Student: Which surface of the target does this nanobody cover?

Tutor: A patch of strands and loops on a DUF952 domain-containing protein from Parvularcula marina, with a helix along one edge. All structures and outcomes here come from computation rather than experiment.

Student: Here is the target: MSPFREGYLYRLCCPAQWDGLRKCEHVPYSPDDAHDGFFHMSTPVQVLETAAKHYAMHPKLVAIGCPDSAPGELLKWEPSRGGALFPHVYGDVLTEWFDHLVPLIKQADGYVPVPGAEENI

And the starting nanobody: QVQLQESGGGLVQAGGSLRLSCVASGRTLADDVVVWFRQAPGKERKFVAAIFDSLNFYAESVKGRFTISRDNAKNTVHLQMNSLKPEDTAVYYCHSDDDEGGEDYWGKGTQVTVSS

Co-folded model of the target and the binder:
Amino acid sequence: MSPFREGYLYRLCCPAQWDGLRKCEHVPYSPDDAHDGFFHMSTPVQVLETAAKHYAMHPKLVAIGCPDSAPGELLKWEPSRGGALFPHVYGDVLTEWFDHLVPLIKQADGYVPVPGAEENI
Amino acid sequence: QVQLQESGGGLVQAGGSLRLSCVASGRTLADDVVVWFRQAPGKERKFVAAIFDSLNFYAESVKGRFTISRDNAKNTVHLQMNSLKPEDTAVYYCHSDDDEGGEDYWGKGTQVTVSS
């Protein structure tokens, strides 16, 4: 049973990044976000593939989640490479939006959630 | 050869406390994902708590009562269990997962019995 929630959007970071930013008002843009001009997020069905393709050097990840209503009008659904629509946030991303935490561990060819370990924050 | 050994279980009255320990030999736990599970008689094994780098995760049924911690100098993970209830009665298992995605390891379990 997937711990990822319908109607939620997820952002991947390593545990140390979350530990640091959870006391900040804003979630900082990554260099890729700054280059592209928007904050990248993933849907429940996209997040594990995103982890495997773009975060493979991290032994541990955390997916932080917010309701898809939280960004409001800042949220746009836009094609990425491969043609699928991805959620992009144009503007400031508030740490208070995020109320769900899913720890992920690396396996041979991807990531899986730690069984039973999820957090409402 | 990697071995995990749980200790600290026993019989305690409701409202009491126990502290479980999981000690590893043959492997350092410092970077592992370490999880406590419990299994009541005739039930499936259920998640209790996990230590994940600087983050800790808890099942809702134990949040606020149980605390997971790591002592890297002793290669040990602890589960401090306070305000115990009869529903906490189970065999408690320590599980360690290699953060490189290779191997996982289980202890043999320690019995916790909470009498009303």

Numbering runs sequentially along each chain, without an antibody scheme. Where does the nanobody sit?

Tutor: Its CDR2 loop lies across the target's Pro15, Trp18, Lys60 and Pro103, while CDR1 and CDR3 meet Ile105, and the framework reaches the target's tail. Every change is in the nanobody, and each mutant is compared with the parent sequence, the best design so far.

Student: What do p.Leu55Phe and p.Phe57Gly do?

Tutor: They are predicted to be very harmful. In CDR2, Leu55 rests against the target's Pro15 and Trp18, and Phe57 covers its Leu101, Pro103 and tail. The mutant cannot be placed reliably. Glycine removes a broad hydrophobic surface, a plausible cause, though the larger residue at 55 may contribute.

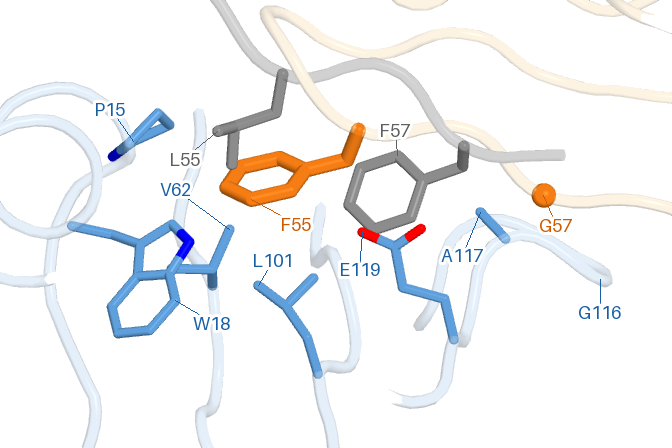
Changes p.Leu55Phe and p.Phe57Gly, with old side chains gray, new ones orange and target residues, including Trp18 and Leu101, blue. In every panel, a dashed line is a polar contact in that particular model; the description keeps to bonds found in a majority of the models.

Student: How about p.Phe52Pro with p.Gly101Ala?

Tutor: This mutant is predicted to bind far worse. CDR2's Phe52 nestles among the target's Pro15, Lys60, Val62 and Pro103, whereas CDR3's Gly101 only grazes the surface. No dependable pose emerges; proline may both vacate that site and distort the loop.

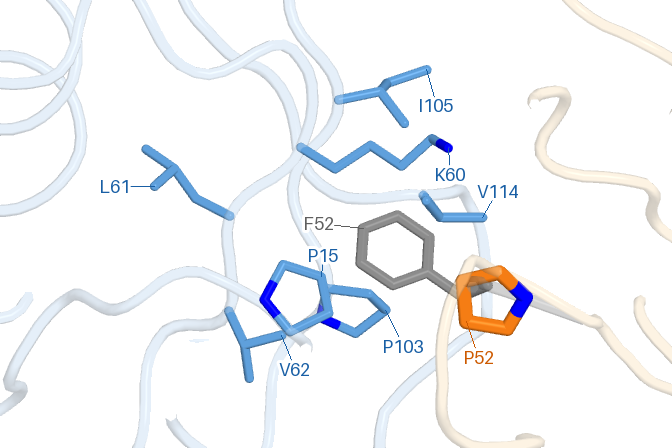
Change p.Phe52Pro, laid onto the parent's pose, near target Pro15, Lys60 and Pro103.

Student: And p.Ser54Asp, p.Asn56Leu, p.Asp97Glu and p.Asp99Phe?

Tutor: They are predicted to diminish binding. In CDR3, Glu97 gains a hydrogen bond to the target's Gln107, and Phe99 meets its Pro59 and Lys60. But Ser54's hydrogen bond to target Asp19 gives way to two neighboring negative charges, whose repulsion may outweigh those gains.

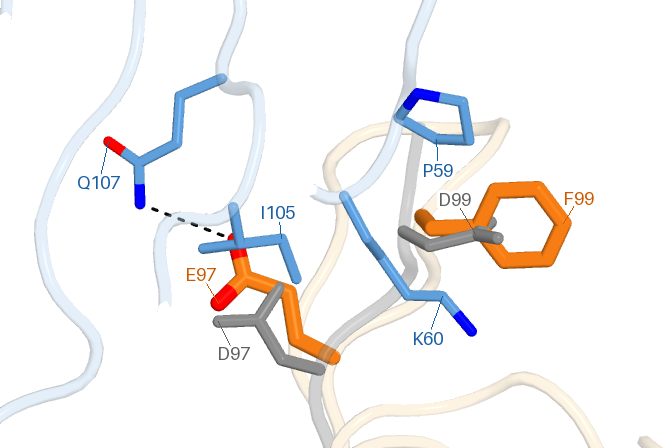
Changes p.Asp99Phe and p.Asp97Glu beside target Pro59, Lys60, Ile105 and Gln107.

Student: What about p.Ala30Glu, p.Phe52Met, p.Gly102Leu and p.Glu103Gly?

Tutor: The set is predicted to be neutral, so the parent sequence stays. Met52 touches less than the ring does but retains the target's Pro15, Lys60 and Pro103, suggesting that a flexible hydrophobic chain suffices. The other positions make no lasting contact before or after.

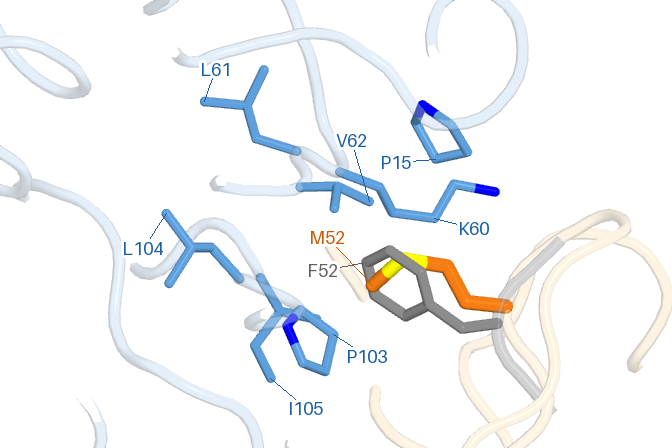
Change p.Phe52Met among target Pro15, Lys60 and Pro103.

Student: Suppose we combine p.Asp31His, p.Asp53Met and p.Phe57Tyr?

Tutor: That is expected to be a much weaker binder. In the parent sequence, CDR1's Asp31 makes a backbone hydrogen bond with the target's Lys60, and Asp53 forms a salt bridge with it. The mutant's position is uncertain. Losing both acids near that lysine could matter, as could the hydroxyl added at 57.

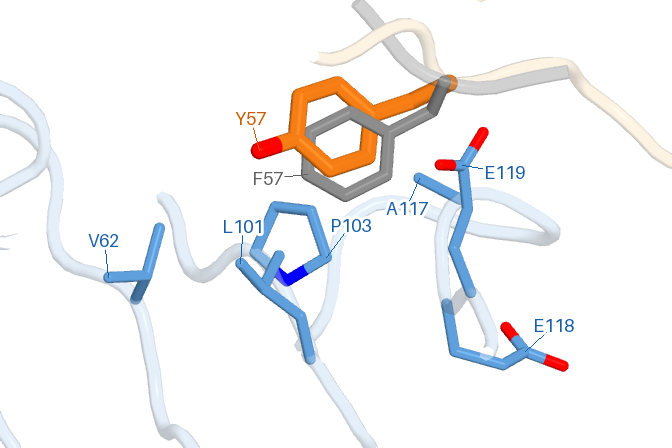
Change p.Phe57Tyr near target Leu101, Pro103 and Glu119.

Student: And p.Phe52Tyr with p.Glu100Met?

Tutor: They are predicted to be strongly deleterious. Glu100 only skims the target's Pro59, so suspicion falls on position 52, whose largely nonpolar surroundings may lack room or a partner for a hydroxyl. Without a trustworthy pose, that remains an inference.

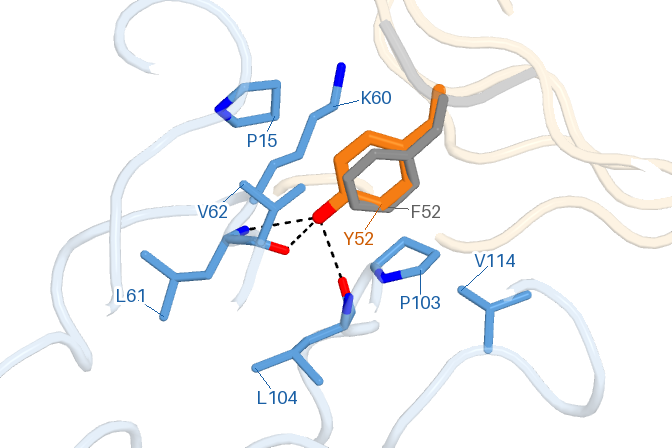
Change p.Phe52Tyr among target Pro15, Val62 and Pro103.

Student: What happens with p.Leu29Ile and p.Asp97Tyr?

Tutor: They are predicted to boost binding greatly, and this mutant becomes the parent sequence. Position 29 stays off the target. Position 97 still touches the target's Ile105, but an aromatic ring probably suits that hydrophobic side chain better than a carboxylate does. Neither change is tried alone.

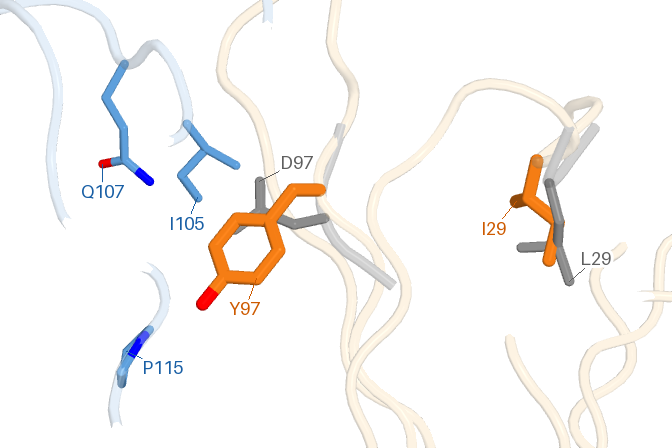
Changes p.Asp97Tyr and p.Leu29Ile, with target Ile105, Gln107 and Pro115.

Student: How do p.Leu55Val, p.Asp99Ser and p.Gly102Glu fare?

Tutor: The mutant is predicted to bind worse. Val55 still reaches the target's Pro15 and Trp18, and Glu102 merely brushes its Ala108. In this parent sequence, Asp99 has a salt bridge to target Lys60 that serine cannot make, a likely part of the cost.

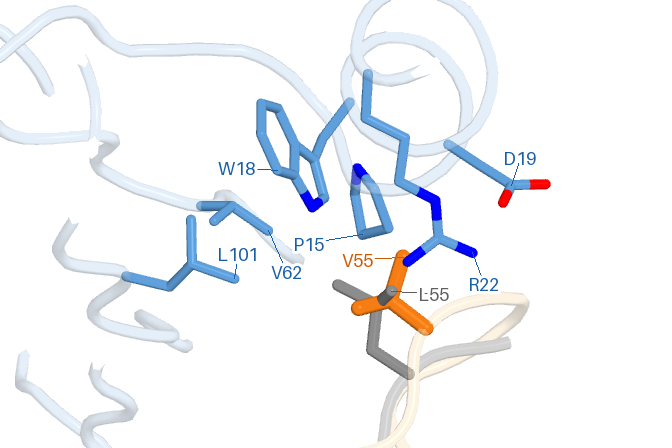
Change p.Leu55Val beside target Pro15 and Trp18.

Student: And p.Val33Thr, p.Asp98Glu and p.Gly102Leu?

Tutor: These are predicted to be helpful, and all are carried forward. CDR1's Thr33 keeps the target's Ile105 and trades Lys60 for Val114, while Glu98 stays clear. Leu102 now lies against target Gln107 and Ala108. That may help, although the same leucine makes no lasting contact in the earlier neutral mutant, so context seems to matter.

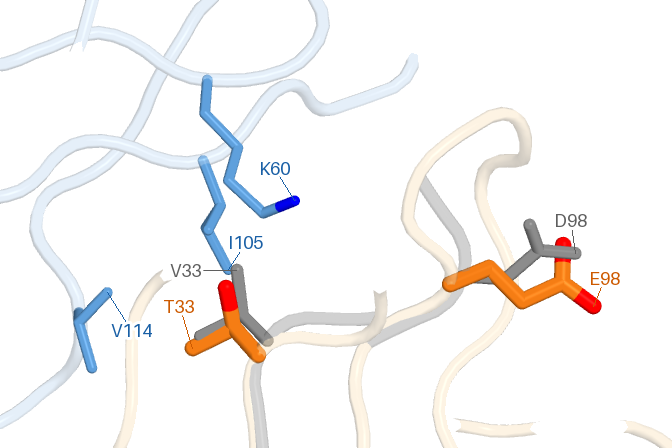
Changes p.Val33Thr and p.Asp98Glu, with target Lys60, Ile105 and Val114.

Student: What of p.Phe52Met, p.Asn56Thr, p.Glu103Gly and p.Asp104Gln?

Tutor: This is expected to be a stronger binder, and it becomes the parent sequence. Met52 again holds the target's Pro15, Lys60 and Pro103, while Thr56 and Gln104 make only glancing contact. Nearby, Leu55 gains contact with target Pro15, and Tyr58 a backbone hydrogen bond with target Glu119. CDR2 may be settling more comfortably, but no single change can take the credit.

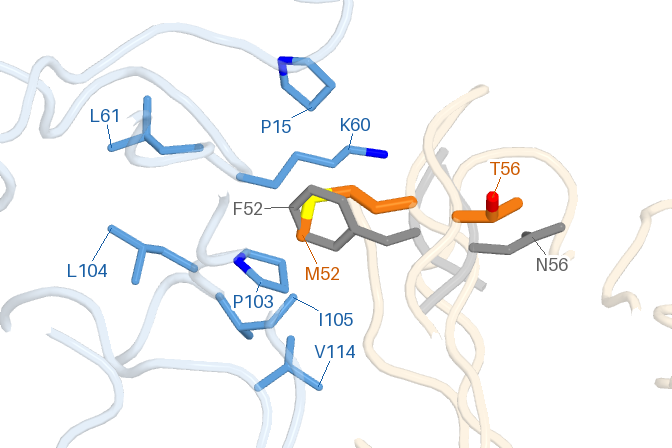
Changes p.Phe52Met and p.Asn56Thr, with target Pro15, Lys60 and Pro103.

Student: And p.Val35Ile, p.Asp53Gly, p.Tyr58Val and p.Leu102Met?

Tutor: Together they are predicted to diminish binding sharply. Ile35 preserves contact with the target's Val114, but Gly53 forfeits the Lys60 salt bridge, Val58 loses the Glu119 hydrogen bond, and Met102 lets go of Ala108. The losses probably add up.

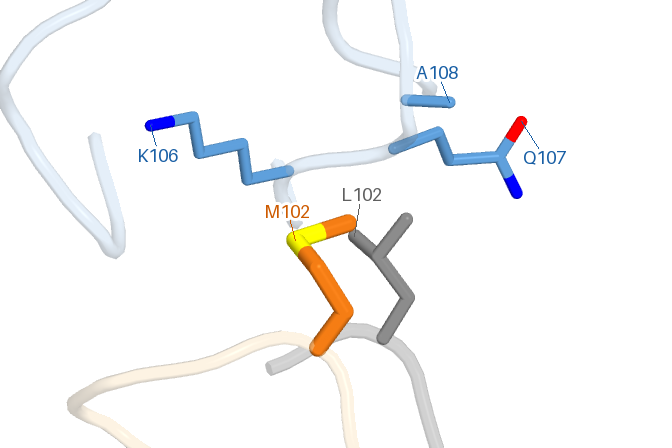
Change p.Leu102Met beside target Lys106, Gln107 and Ala108.

Student: What about p.Asp31Met with p.Phe57Tyr?

Tutor: The pair is predicted to be very harmful. Met31 keeps the backbone hydrogen bond with the target's Lys60, and Tyr57 keeps the ring's neighbors while adding Ala117, so the contacts do not explain it. Losing charge near the lysine or burying a hydroxyl might.

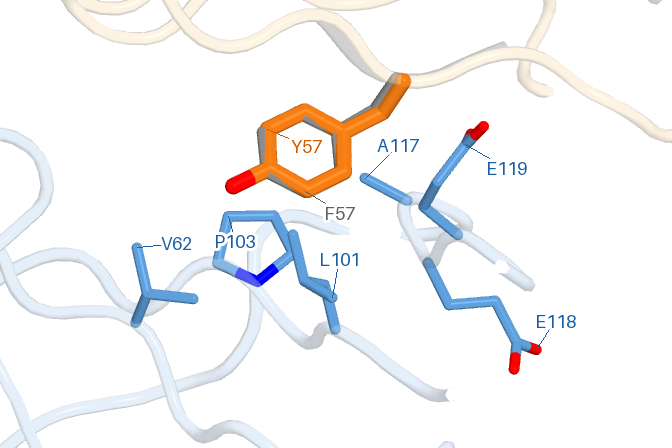
Change p.Phe57Tyr beside target Leu101, Pro103 and Ala117.

Student: How about p.Ser54Ala, p.Leu55Pro, p.Tyr58Asn and p.Leu102Ser?

Tutor: The mutant is predicted to bind much worse. Ala54 cannot hydrogen-bond to the target's Asp19, Pro55 no longer reaches Trp18, and Asn58 loses the bond to Glu119. Ser102 still meets Gln107 and Ala108, so the damage seems to lie mainly in CDR2.

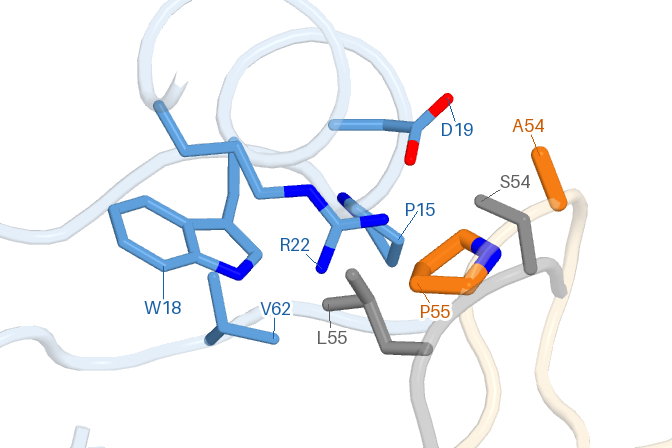
Changes p.Leu55Pro and p.Ser54Ala near target Pro15, Trp18 and Asp19.

Student: And p.Ser54Arg, p.Phe57Tyr, p.Asp99Trp and p.Leu102Ile?

Tutor: They are predicted to be severely deleterious. Bulky residues replace Ser54, partner of the target's Asp19, and Asp99, partner of its Lys60. Arginine might seem a match for Asp19, but no credible pose appears, and the cause cannot be singled out.

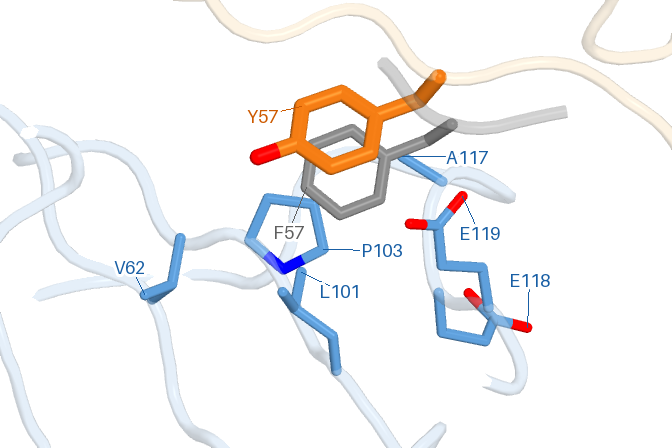
Change p.Phe57Tyr near target Val62, Leu101 and Pro103.

Student: What do p.Glu98Asp and p.Gly103Ala do?

Tutor: They are predicted to be harmful. Neither position touches the target steadily, before or after, yet Asp99 loses its salt bridge to target Lys60, Leu102 loses target Gln107, and Phe57 loses target Glu119. A shift in CDR3's shape may be responsible.

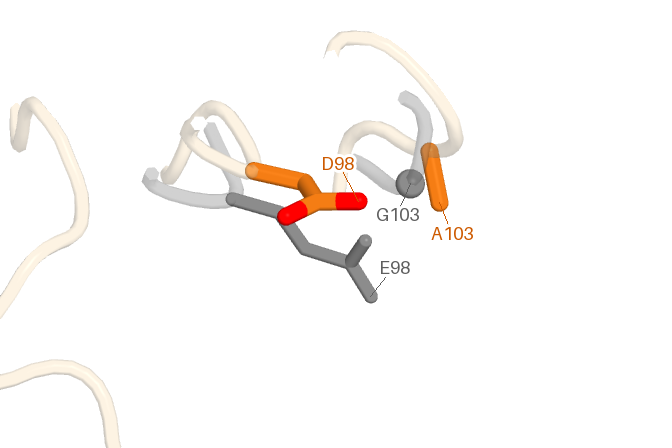
Changes p.Glu98Asp and p.Gly103Ala, with no target residue near enough to draw.

Student: And p.Ala30Glu, p.Glu98Asp and p.Gln104Glu?

Tutor: This is expected to be a weaker binder. Position 104 gives up its light touch on the target's Gln107, and the same contacts of Asp99, Leu102 and Phe57 disappear. Both mutants share p.Glu98Asp, which suggests that the longer glutamate supports the loop indirectly.

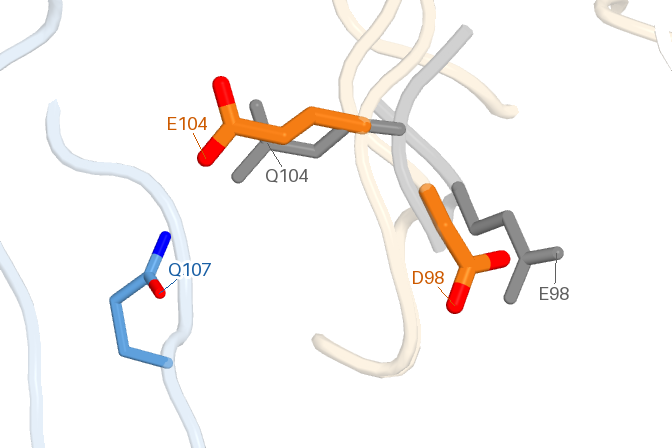
Changes p.Gln104Glu and p.Glu98Asp, with target Gln107.

Student: What about p.Ser54Lys, p.Phe57Tyr, p.Tyr97Leu and p.Leu102Pro?

Tutor: The mutant is predicted to bind far worse. Lys54 leaves the target's Asp19 unpaired, Tyr57 slips off Leu101, and Pro102 loses Gln107, although Leu97 keeps Ile105 and adds Pro115. CDR3 gains backbone hydrogen bonds, but Met52 and Asp53 lose target Pro15, and Asp31 its bond to target Lys60. The gains apparently cannot offset that disruption.

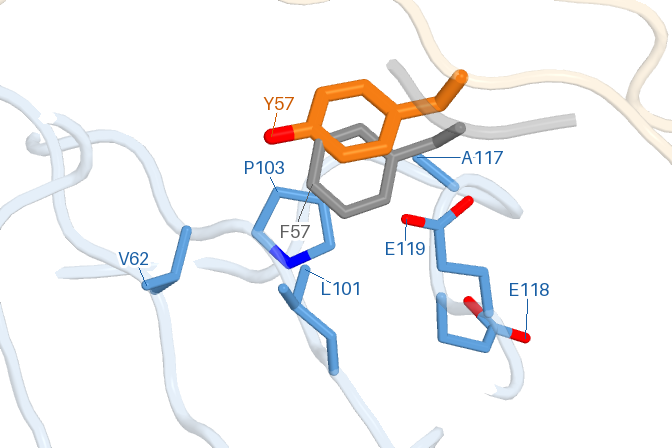
Change p.Phe57Tyr near target Leu101, Pro103, Ala117 and Glu119.

Student: Which design comes out best overall?

Tutor: This one: QVQLQESGGGLVQAGGSLRLSCVASGRTIADDTVVWFRQAPGKERKFVAAIMDSLTFYAESVKGRFTISRDNAKNTVHLQMNSLKPEDTAVYYCHSYEDEGLGQYWGKGTQVTVSS

It carries p.Leu29Ile, p.Val33Thr, p.Phe52Met, p.Asn56Thr, p.Asp97Tyr, p.Asp98Glu, p.Gly102Leu, p.Glu103Gly and p.Asp104Gln. It is predicted to bind far better than the starting nanobody, with a confidently modelled interface.

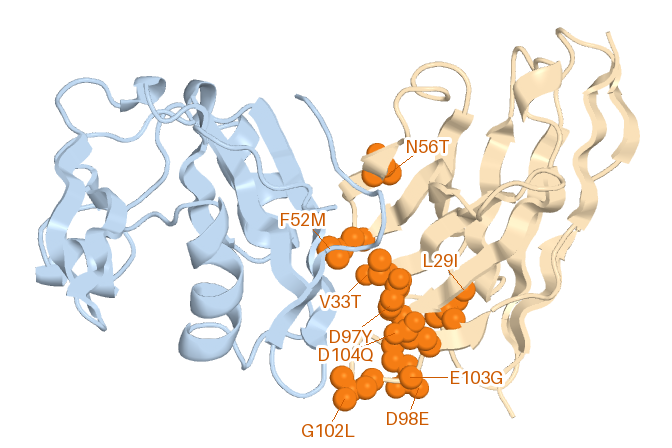
The final complex, with the target pale blue, the nanobody pale orange and side chains that differ from the start as orange spheres.

Student: So what does this target want from a binder?

Tutor: The predictions favor a hydrophobic CDR2 core: methionine or phenylalanine at 52 against the target's Pro15 and Pro103, leucine at 55 against its Trp18, and phenylalanine at 57 over its Leu101. Around that core, they favor Asp53 and Asp99 pairing with target Lys60, Asp31 nearby, a small Ser54 bonding to target Asp19, and Tyr58 and Lys63 holding target Glu119. In CDR3, they favor aromatic Tyr97 on target Ile105 and Leu102 beside target Gln107 and Ala108, with Glu98 retained.

They disfavor proline or tyrosine at 52, charged residues at 54, glycine or tyrosine at 57, and removing the acids around the target's Lys60. Because every mutant combines changes, each of these preferences is an inference.